Researcher: The target is a thioesterase from Sulfobacillus.

Target sequence: MSSSSFSPVVGLKGKAQWTVSSQHLAESFGNDGVPVLATPMLLDLMEIAADQAVRPVMPEDWISVGVSANLKHLKLTPEGFTLWAEAVVVAIDRQKIEFQIKVYDNLDLVGEAEHSRFCMPKQRLDDQIQHKRARLSAETRG

Starting minibinder: SLEEELLQKKFIKEIKERIKKQNGAPVIVEEYEKDGKRYVSFKVNTKRGPVEIIWDLDKVMKYYQ

Here is the predicted structure of the unmutated complex.
């Protein structure tokens, strides 16, 4: 794929894996006494899997950003366990891509999500950031 | 056909190089068969951990031809 055209397809699959470490635990995010995988980190792994499923077939200089997730965190996972996330493209609407995602640890299905991402040229994101910063400056002057 | 297989191998090689460039790391490519279907797997160790990208080869090639 050497063209700059956007070309993901239904059925693309990405898998991502972590060994759960202290940085992934709820107690590392301020939830003291809860030494298990934090829900935000579960979503982070899901997003890695989803982005990687489509990144090889996107045009160069394009990125994807998360739009939504309907997330279920079903089981706890302690430090030292392995997580495997699997994301599958199930629908595409122009630049919006929809995924079904499942995450397993060594013993259980620990999470699932319906997730959507929006793909765009990096320059468009940079322009949006610049515009938003300009709005803040104009609205908070004085 | 031999033409189809050549085009398939060129496309897989192109995607391998894109994954390598995107992640700054070597990519292991395997083709395998499971339940009568052909698959290709791209494995890479990224900064965010190991990742595997899996294609149902016939389905994917149908879209990109």
């Amino acid at each position: 794929m050497s063209s700059s055209s956007f070309s993901p397809v239904v059925g693309l699959k990405g898998k991502a894996q972590w060994t759960v470490s202290s940085q992934h635990l709820a107690e590392s995010f301020g939830n003291d006494g809860v030494p298990v995988l934090a829900t935000p980190m579960l979503l982070d792994l899901m997003e890695i899997a989803a982005d990687q499923a489509v990144r090889p077939v996107m045009p160069e200089d394009w990125i994807s950003v998360g739009v939504s997730a309907n997330l279920k965190h079903l089981k706890l996972t302690p430090e030292g366990f392995t997580l495997w996330a699997e994301a599958v493209v199930v629908a595409i609407d122009r630049q919006k891509i929809e995924f079904q995602i499942k995450v397993y640890d060594n013993l259980d299905l620990v999470g699932e999500a319906e997730h959507s991402r929006f793909c765009m040229p990096k320059q468009r994101l940079d322009d949006q950031i610049q515009h938003k910063r300009a709005r803040l400056s104009a609205e908070t002057r004085g | 056909s031999l033409e189809e297989e050549l085009l398939q191998k060129k496309f897989i090689k192109e995607i391998k190089e894109r994954i390598k460039k995107q992640n700054g790391a070597p990519v292991i490519v395997e083709e395998y068969e499971k339940d009568g279907k052909r698959y290709v797997s791209f494995k890479v160790n990224t900064k965010r951990g190991p990742v595997e990208i899996i294609w149902d080869l016939d389905k994917v090639m149908k879209y990109y031809q």

Modeller: All structures and binding outcomes here are computed predictions, not measurements.

Researcher: What does G24N+R48K do? Both are in binder loops. G24 has no steady target contact, while R48 forms a salt bridge with target D44, leans on I48 and hydrogen-bonds to W18 through its backbone.

Modeller: It is expected to reduce affinity sharply, so the starting design remains the running best. The mutant cannot be placed reliably on the target, and this pair alone cannot show which change is responsible.

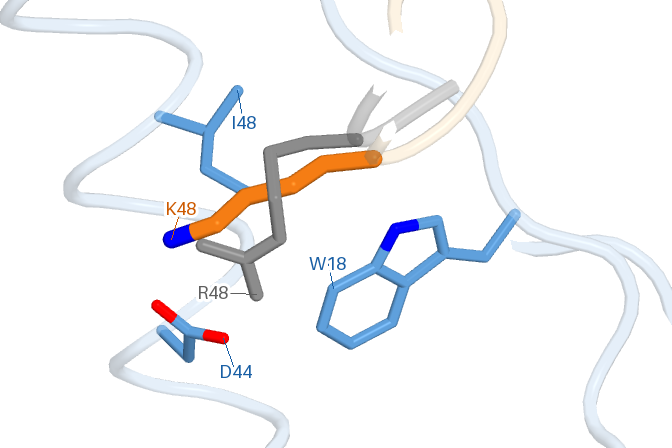
R48K beside target W18, D44 and I48, with the old side chain gray, the new one orange and target residues blue. In every panel, a dashed line is a polar contact in that particular model; the text goes by what most predictions agree on, which may be fewer bonds.

Researcher: And I19D+Y63F? I19, in the binder's first helix, rests on target P56. Y63, in its second helix, rests on target V9.

Modeller: The predicted effect is strongly negative, and no dependable binding arrangement emerges. Aspartate probably pays a price for bringing charge against a nonpolar proline, though losing the tyrosine hydroxyl may also matter.

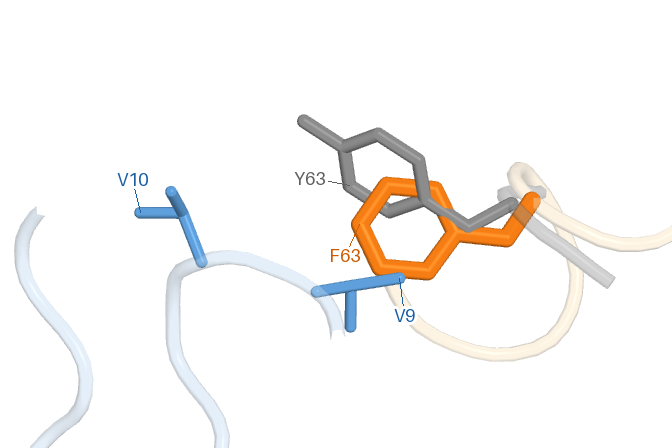
Y63F, laid onto the earlier design's pose, near target V9 and V10.

Researcher: What about N23Y+I53L? Binder N23, in the first helix, hydrogen-bonds to target Q52. Binder I53, in the third strand, sits against target Q52 and P56.

Modeller: That is predicted to be very damaging, leaving the binder's placement uncertain. Tyrosine may be too bulky to replace the small amide, or leucine may suit the strand less well.

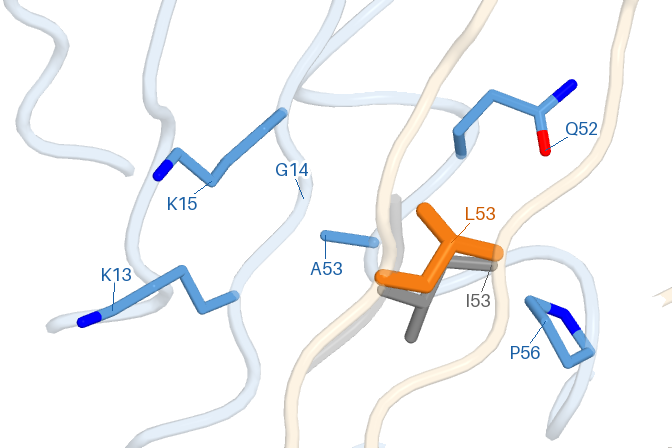
I53L, overlaid on the earlier pose, near target Q52, A53 and P56.

Researcher: How does V51A+Y64F fare? V51, in the binder's third strand, touches target A16 and Q52. Y64, in its tail, touches target M1, S7, V9 and V57 and hydrogen-bonds to the S7 backbone.

Modeller: Predicted affinity falls steeply. There is no trustworthy complex to inspect, but alanine offers less nonpolar surface and phenylalanine lacks a hydrogen-bonding hydroxyl, so either could contribute.

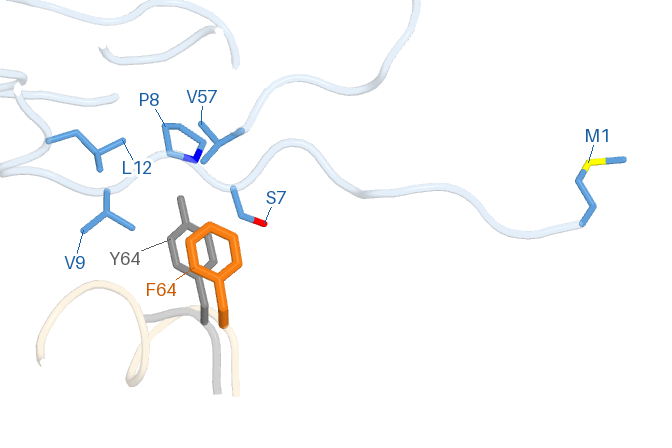
Y64F among target M1, S7, V9 and V57.

Researcher: Consider E52D+V60I. Binder E52, in the third strand, pairs backbone to backbone with target K15. Binder V60, in the second helix, only grazes target L12.

Modeller: The predicted effect is heavily negative. Binder D52 keeps the backbone bond, I60 reaches target V9 and L12, and binder W55 gains contact with target P56 and V57. These contacts do not explain the loss; aspartate's low preference for strands might.

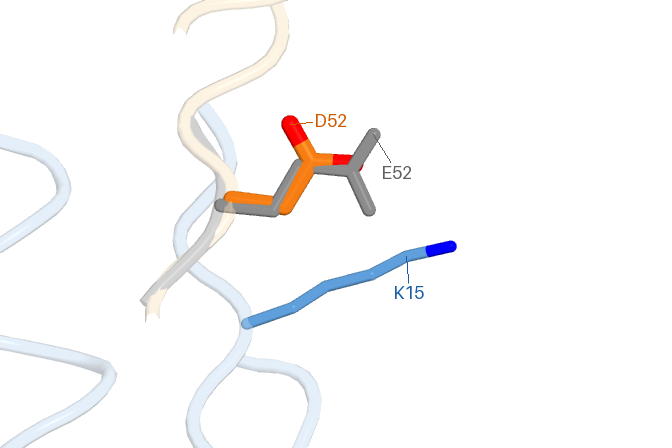
E52D beside target K15.

Researcher: What happens with K34E+R48K, still on the starting design? K34, in the binder's first strand, has no lasting target contact. Binder R48 meets target W18, D44 and I48.

Modeller: This is expected to enhance affinity, and both changes carry forward into the running best. Binder E34 stays off the target, and K48 keeps target W18 and I48 but loses the salt bridge. Binder F11 shifts from target M1 to S4 and F6, binder E14 hydrogen-bonds to target S4, and binder I53 loses target Q52 and P56. The first helix's new contacts may help, but neither change can be credited alone. Since R48K is acceptable here, G24N becomes the likelier culprit in the earlier pair.

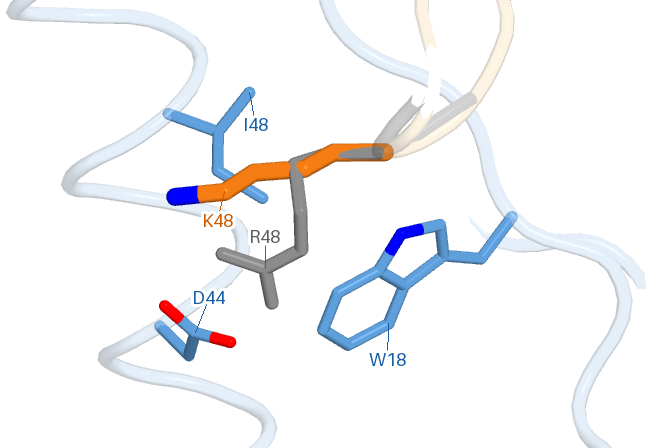
R48K with target W18, D44 and I48.

Researcher: On that background, what about G24N+K59L? Binder G24 has no steady partner, and K59, in the second helix, just brushes target V10 and G11.

Modeller: It is predicted to be severely damaging, with no reliable bound position. Both mutants containing G24N fare badly, perhaps because the loop needs glycine's backbone freedom, but K59L could also be responsible.

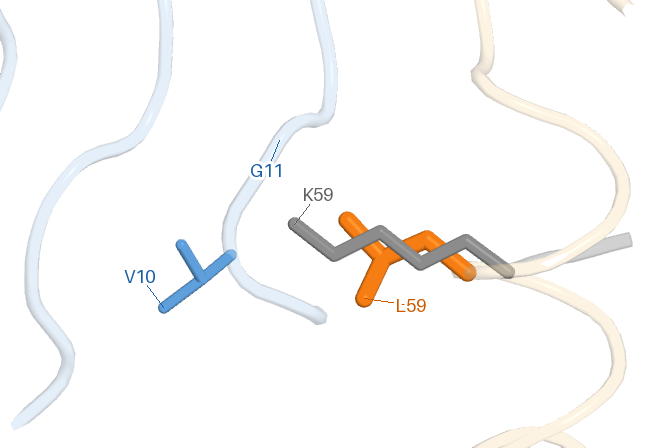
K59L near target V10 and G11.

Researcher: And D56E+K59L? This pairs the same lysine change with one at binder D56, a third-strand residue without a persistent target contact.

Modeller: A large drop in affinity is expected, and again the complex is poorly defined. The shared K59L comes under suspicion, although D56E is not cleared.

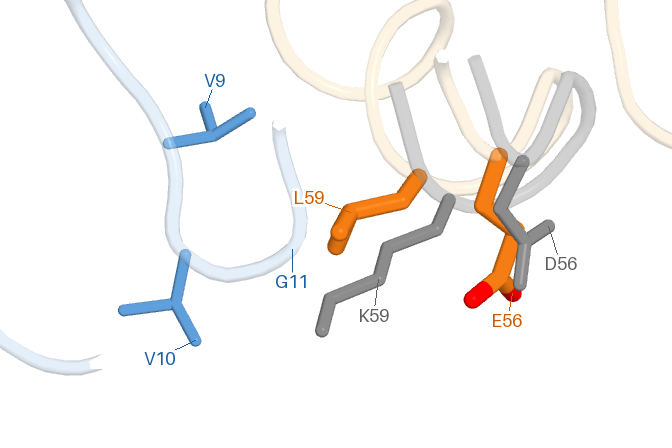
K59L and D56E with target V9, V10 and G11.

Researcher: What of E4M+K59L? Binder E4, early in the first helix, does not regularly meet the target.

Modeller: The predicted effect is strongly negative. Binder M4 remains uninvolved, while L59 settles on target V9. The K48 salt bridge and I53 contacts return, but binder F11 and E14 lose their new contacts around target S4 and F6. With three different partners giving the same result, leucine probably suits position 59 poorly.

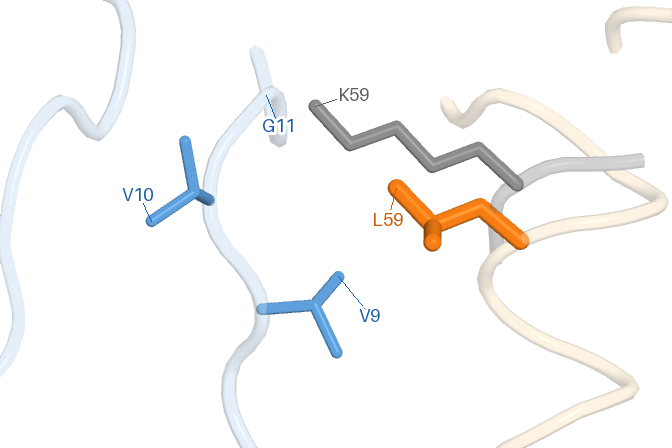
K59L beside target V9, V10 and G11.

Researcher: How about W55F+M61P? W55, in the binder's third strand, only skims target F6, L12 and V57. Binder M61, in the second helix, has no steady contact.

Modeller: The pair is predicted to be advantageous and joins K34E+R48K in the running best. Binder F55 nestles against target L12 and V57, and binder E14 and R18 gain hydrogen bonds to the target S4 backbone. Meanwhile binder F11 loses target S4, binder K21 its salt bridge to target E60, and binder Y64 its bond to target S7. The smaller ring may fit this nonpolar patch better. Proline could also reshape the second helix, so the credit cannot be divided.

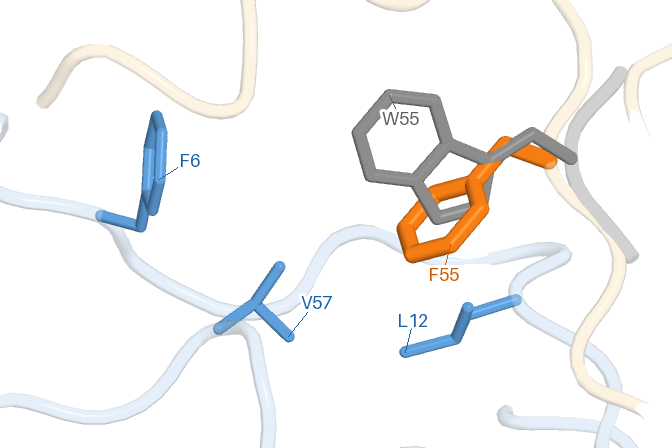
W55F among target F6, L12 and V57.

Researcher: What does I53L+I54V do in the third strand? In the running best, binder I53 touches target Q52, A53 and P56. Binder I54 pairs with the target K13 backbone and lies against K13 and K15.

Modeller: It is expected to reduce affinity greatly. Binder L53 keeps the same neighbours, while V54 keeps the backbone bond but loses the packing. Valine may be too short to cover the nonpolar stems of those lysines, and I53L may add its own cost.

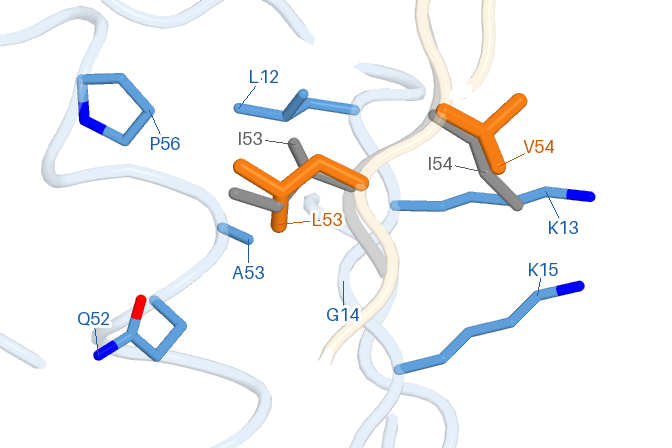
I53L and I54V with target K13, K15, Q52, A53 and P56.

Researcher: And F11L+E52D? F11, in the binder's first helix, meets target F6, while binder E52 pairs with target K15.

Modeller: That is predicted to be highly damaging. Binder D52 retains the pairing, but L11 has no steady contact and E14 lets go of target S4. Losing the ring may loosen this end of the helix, though E52D has now appeared in two poor mutants.

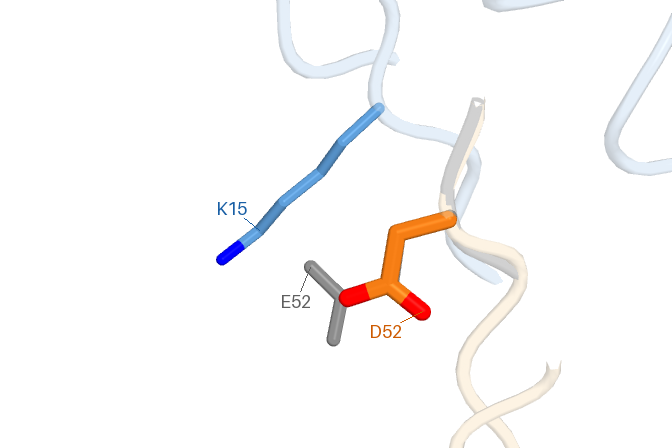
E52D next to target K15.

Researcher: Take R18T+Q22Y, in the first helix. Binder R18 hydrogen-bonds to the backbones of target S4, P56 and M58 and lies on F6 and P56. Binder Q22 touches target R55 and bonds to its backbone.

Modeller: The predicted effect is negative, though milder than the earlier losses. Binder T18 keeps only target P56, while binder Y22 touches and hydrogen-bonds to target R55. Binder E14 loses target S4, although the salt bridge from binder K21 to target E60 returns. Threonine probably cannot reach the backbone carbonyls that arginine bridges.

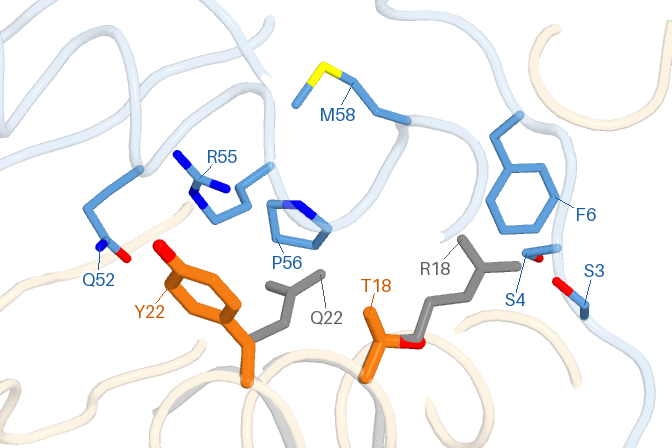
R18T and Q22Y with target S4, F6, R55, P56 and M58.

Researcher: What about F11I+F55Y? Binder F11 rests on target F6, and binder F55 on target L12 and V57.

Modeller: Affinity is expected to fall substantially. Both new residues keep those partners, and Y55 adds a hydrogen bond to the target A53 backbone. However, binder E14 loses part of its hold on target S4, and binder I15 leaves target P56. The new bond may not repay burying a hydroxyl, or isoleucine may shift the helix.

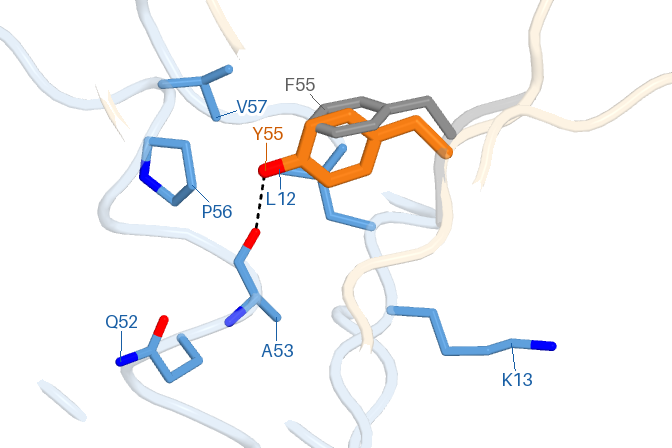
F55Y near target L12, A53 and V57.

Researcher: How does I15S+Q22I fare? In the binder's first helix, I15 contacts target F6 and P56, and Q22 contacts target R55 and its backbone.

Modeller: It is predicted to be very damaging. Binder S15 makes no lasting contact, and I22 touches target R55 without the hydrogen bond. Binder F11 also loses target F6, and binder E14 its bonds to target S4. Serine is probably too small and polar for this spot.

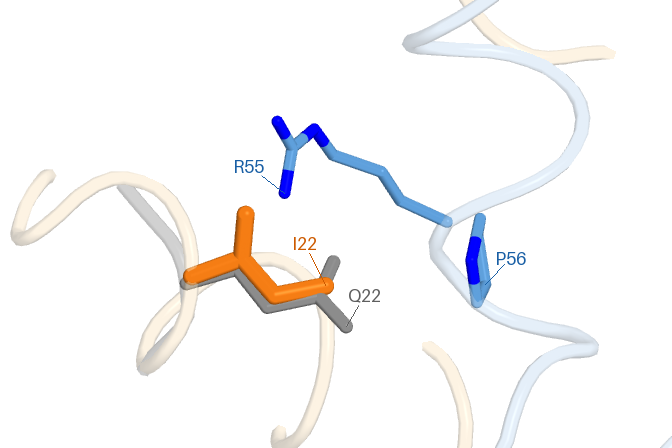
Q22I beside target R55 and P56.

Researcher: And I15V+K62R? Binder I15 has those same partners, and K62, in the second helix, leans on target V9.

Modeller: Both are predicted to be tolerated, with little difference, so the running best stands. Binder V15 keeps target F6 but not P56, binder R62 keeps target V9, and binder F11 gains target V57. A smaller nonpolar residue apparently suffices at position 15.

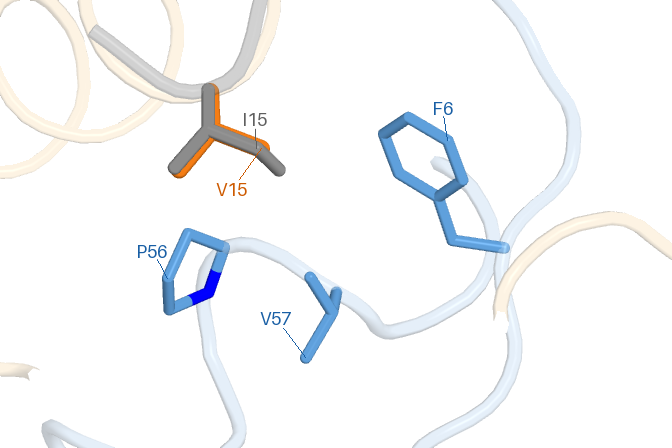
I15V with target F6, P56 and V57.

Researcher: What does P50S+I53L do? P50, in the binder's third strand, pairs with the target Q17 backbone. Binder I53 meets target Q52, A53 and P56.

Modeller: The predicted effect is sharply negative. Both positions keep their contacts, but binder I54 loses its packing against target K13, and binder K59 and K62 leave target V9. All three mutants with I53L fare badly, suggesting that isoleucine's branching near the backbone matters, though the change is never isolated.

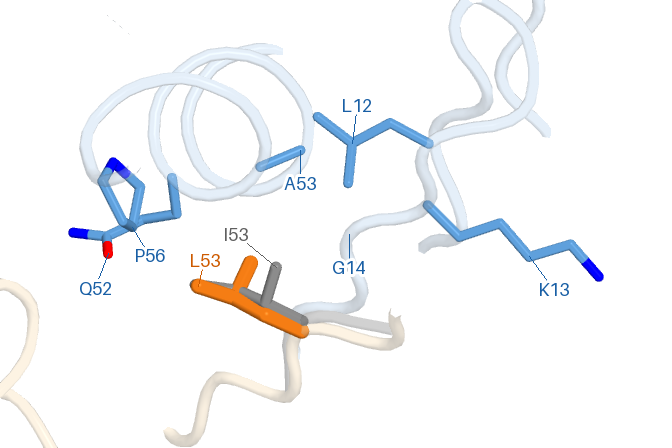
I53L among target K13, Q52, A53 and P56.

Researcher: And Q22N+K62R? Binder Q22 touches target R55 and bonds to its backbone, while binder K62 touches target V9.

Modeller: Predicted affinity is essentially unchanged, and neither change is kept. Both residues still touch their partners, although the hydrogen bond disappears and binder K59 leaves target V9. That bond therefore seems dispensable, which points toward I15S as the main problem in I15S+Q22I.

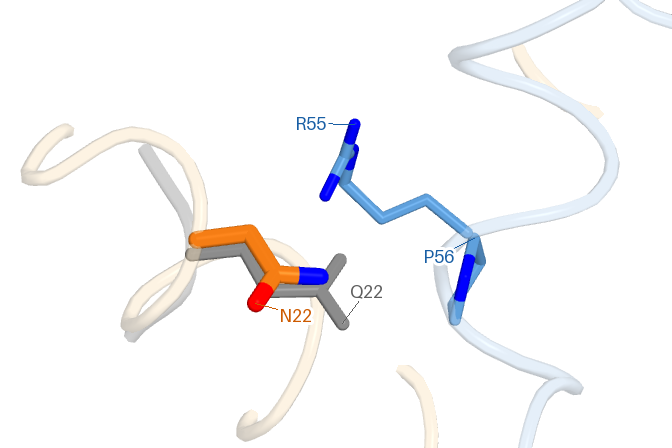
Q22N beside target R55 and P56.

Researcher: Which design is best overall?

Modeller: The one carrying K34E+R48K+W55F+M61P. Its interface is confidently modelled, and its predicted binding is far better than that of the start.

Final sequence: SLEEELLQKKFIKEIKERIKKQNGAPVIVEEYEEDGKRYVSFKVNTKKGPVEIIFDLDKVPKYYQ

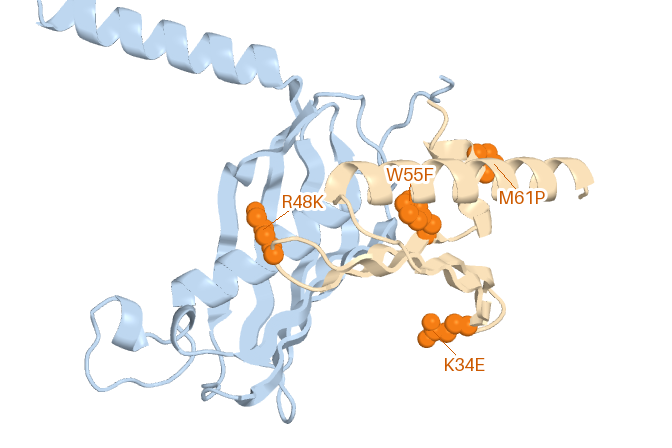
The whole final complex, with the target pale blue, the binder pale orange and side chains that differ from the start as orange spheres.

Researcher: What does this target want from a binder?

Modeller: The predictions favor a strand whose backbone at positions 50, 52 and 54 pairs with target Q17, K15 and K13. Its side chains do best as branched nonpolar V51, I53 and I54, with glutamate at 52 and phenylalanine at 55, against target L12 and V57.

They also favor a helix covering target F6 and P56, with an aromatic ring at binder 11, isoleucine or valine at 15, and a nonpolar residue at 19. Binder E14 and the long R18 supply hydrogen bonds around that patch, while K59 and Y63 in the second helix cover target V9. There is room for asparagine at binder 22 and arginine at 62, and the salt bridge to target D44 appears unnecessary.

The predictions argue against polar residues at binder 15 or 19, shorter ones at 18, 51 or 54, and G24N, E52D, I53L, F55Y and K59L. Each warning is an inference from paired changes. Even conservative swaps that preserve or add contacts can accompany a large loss of predicted affinity.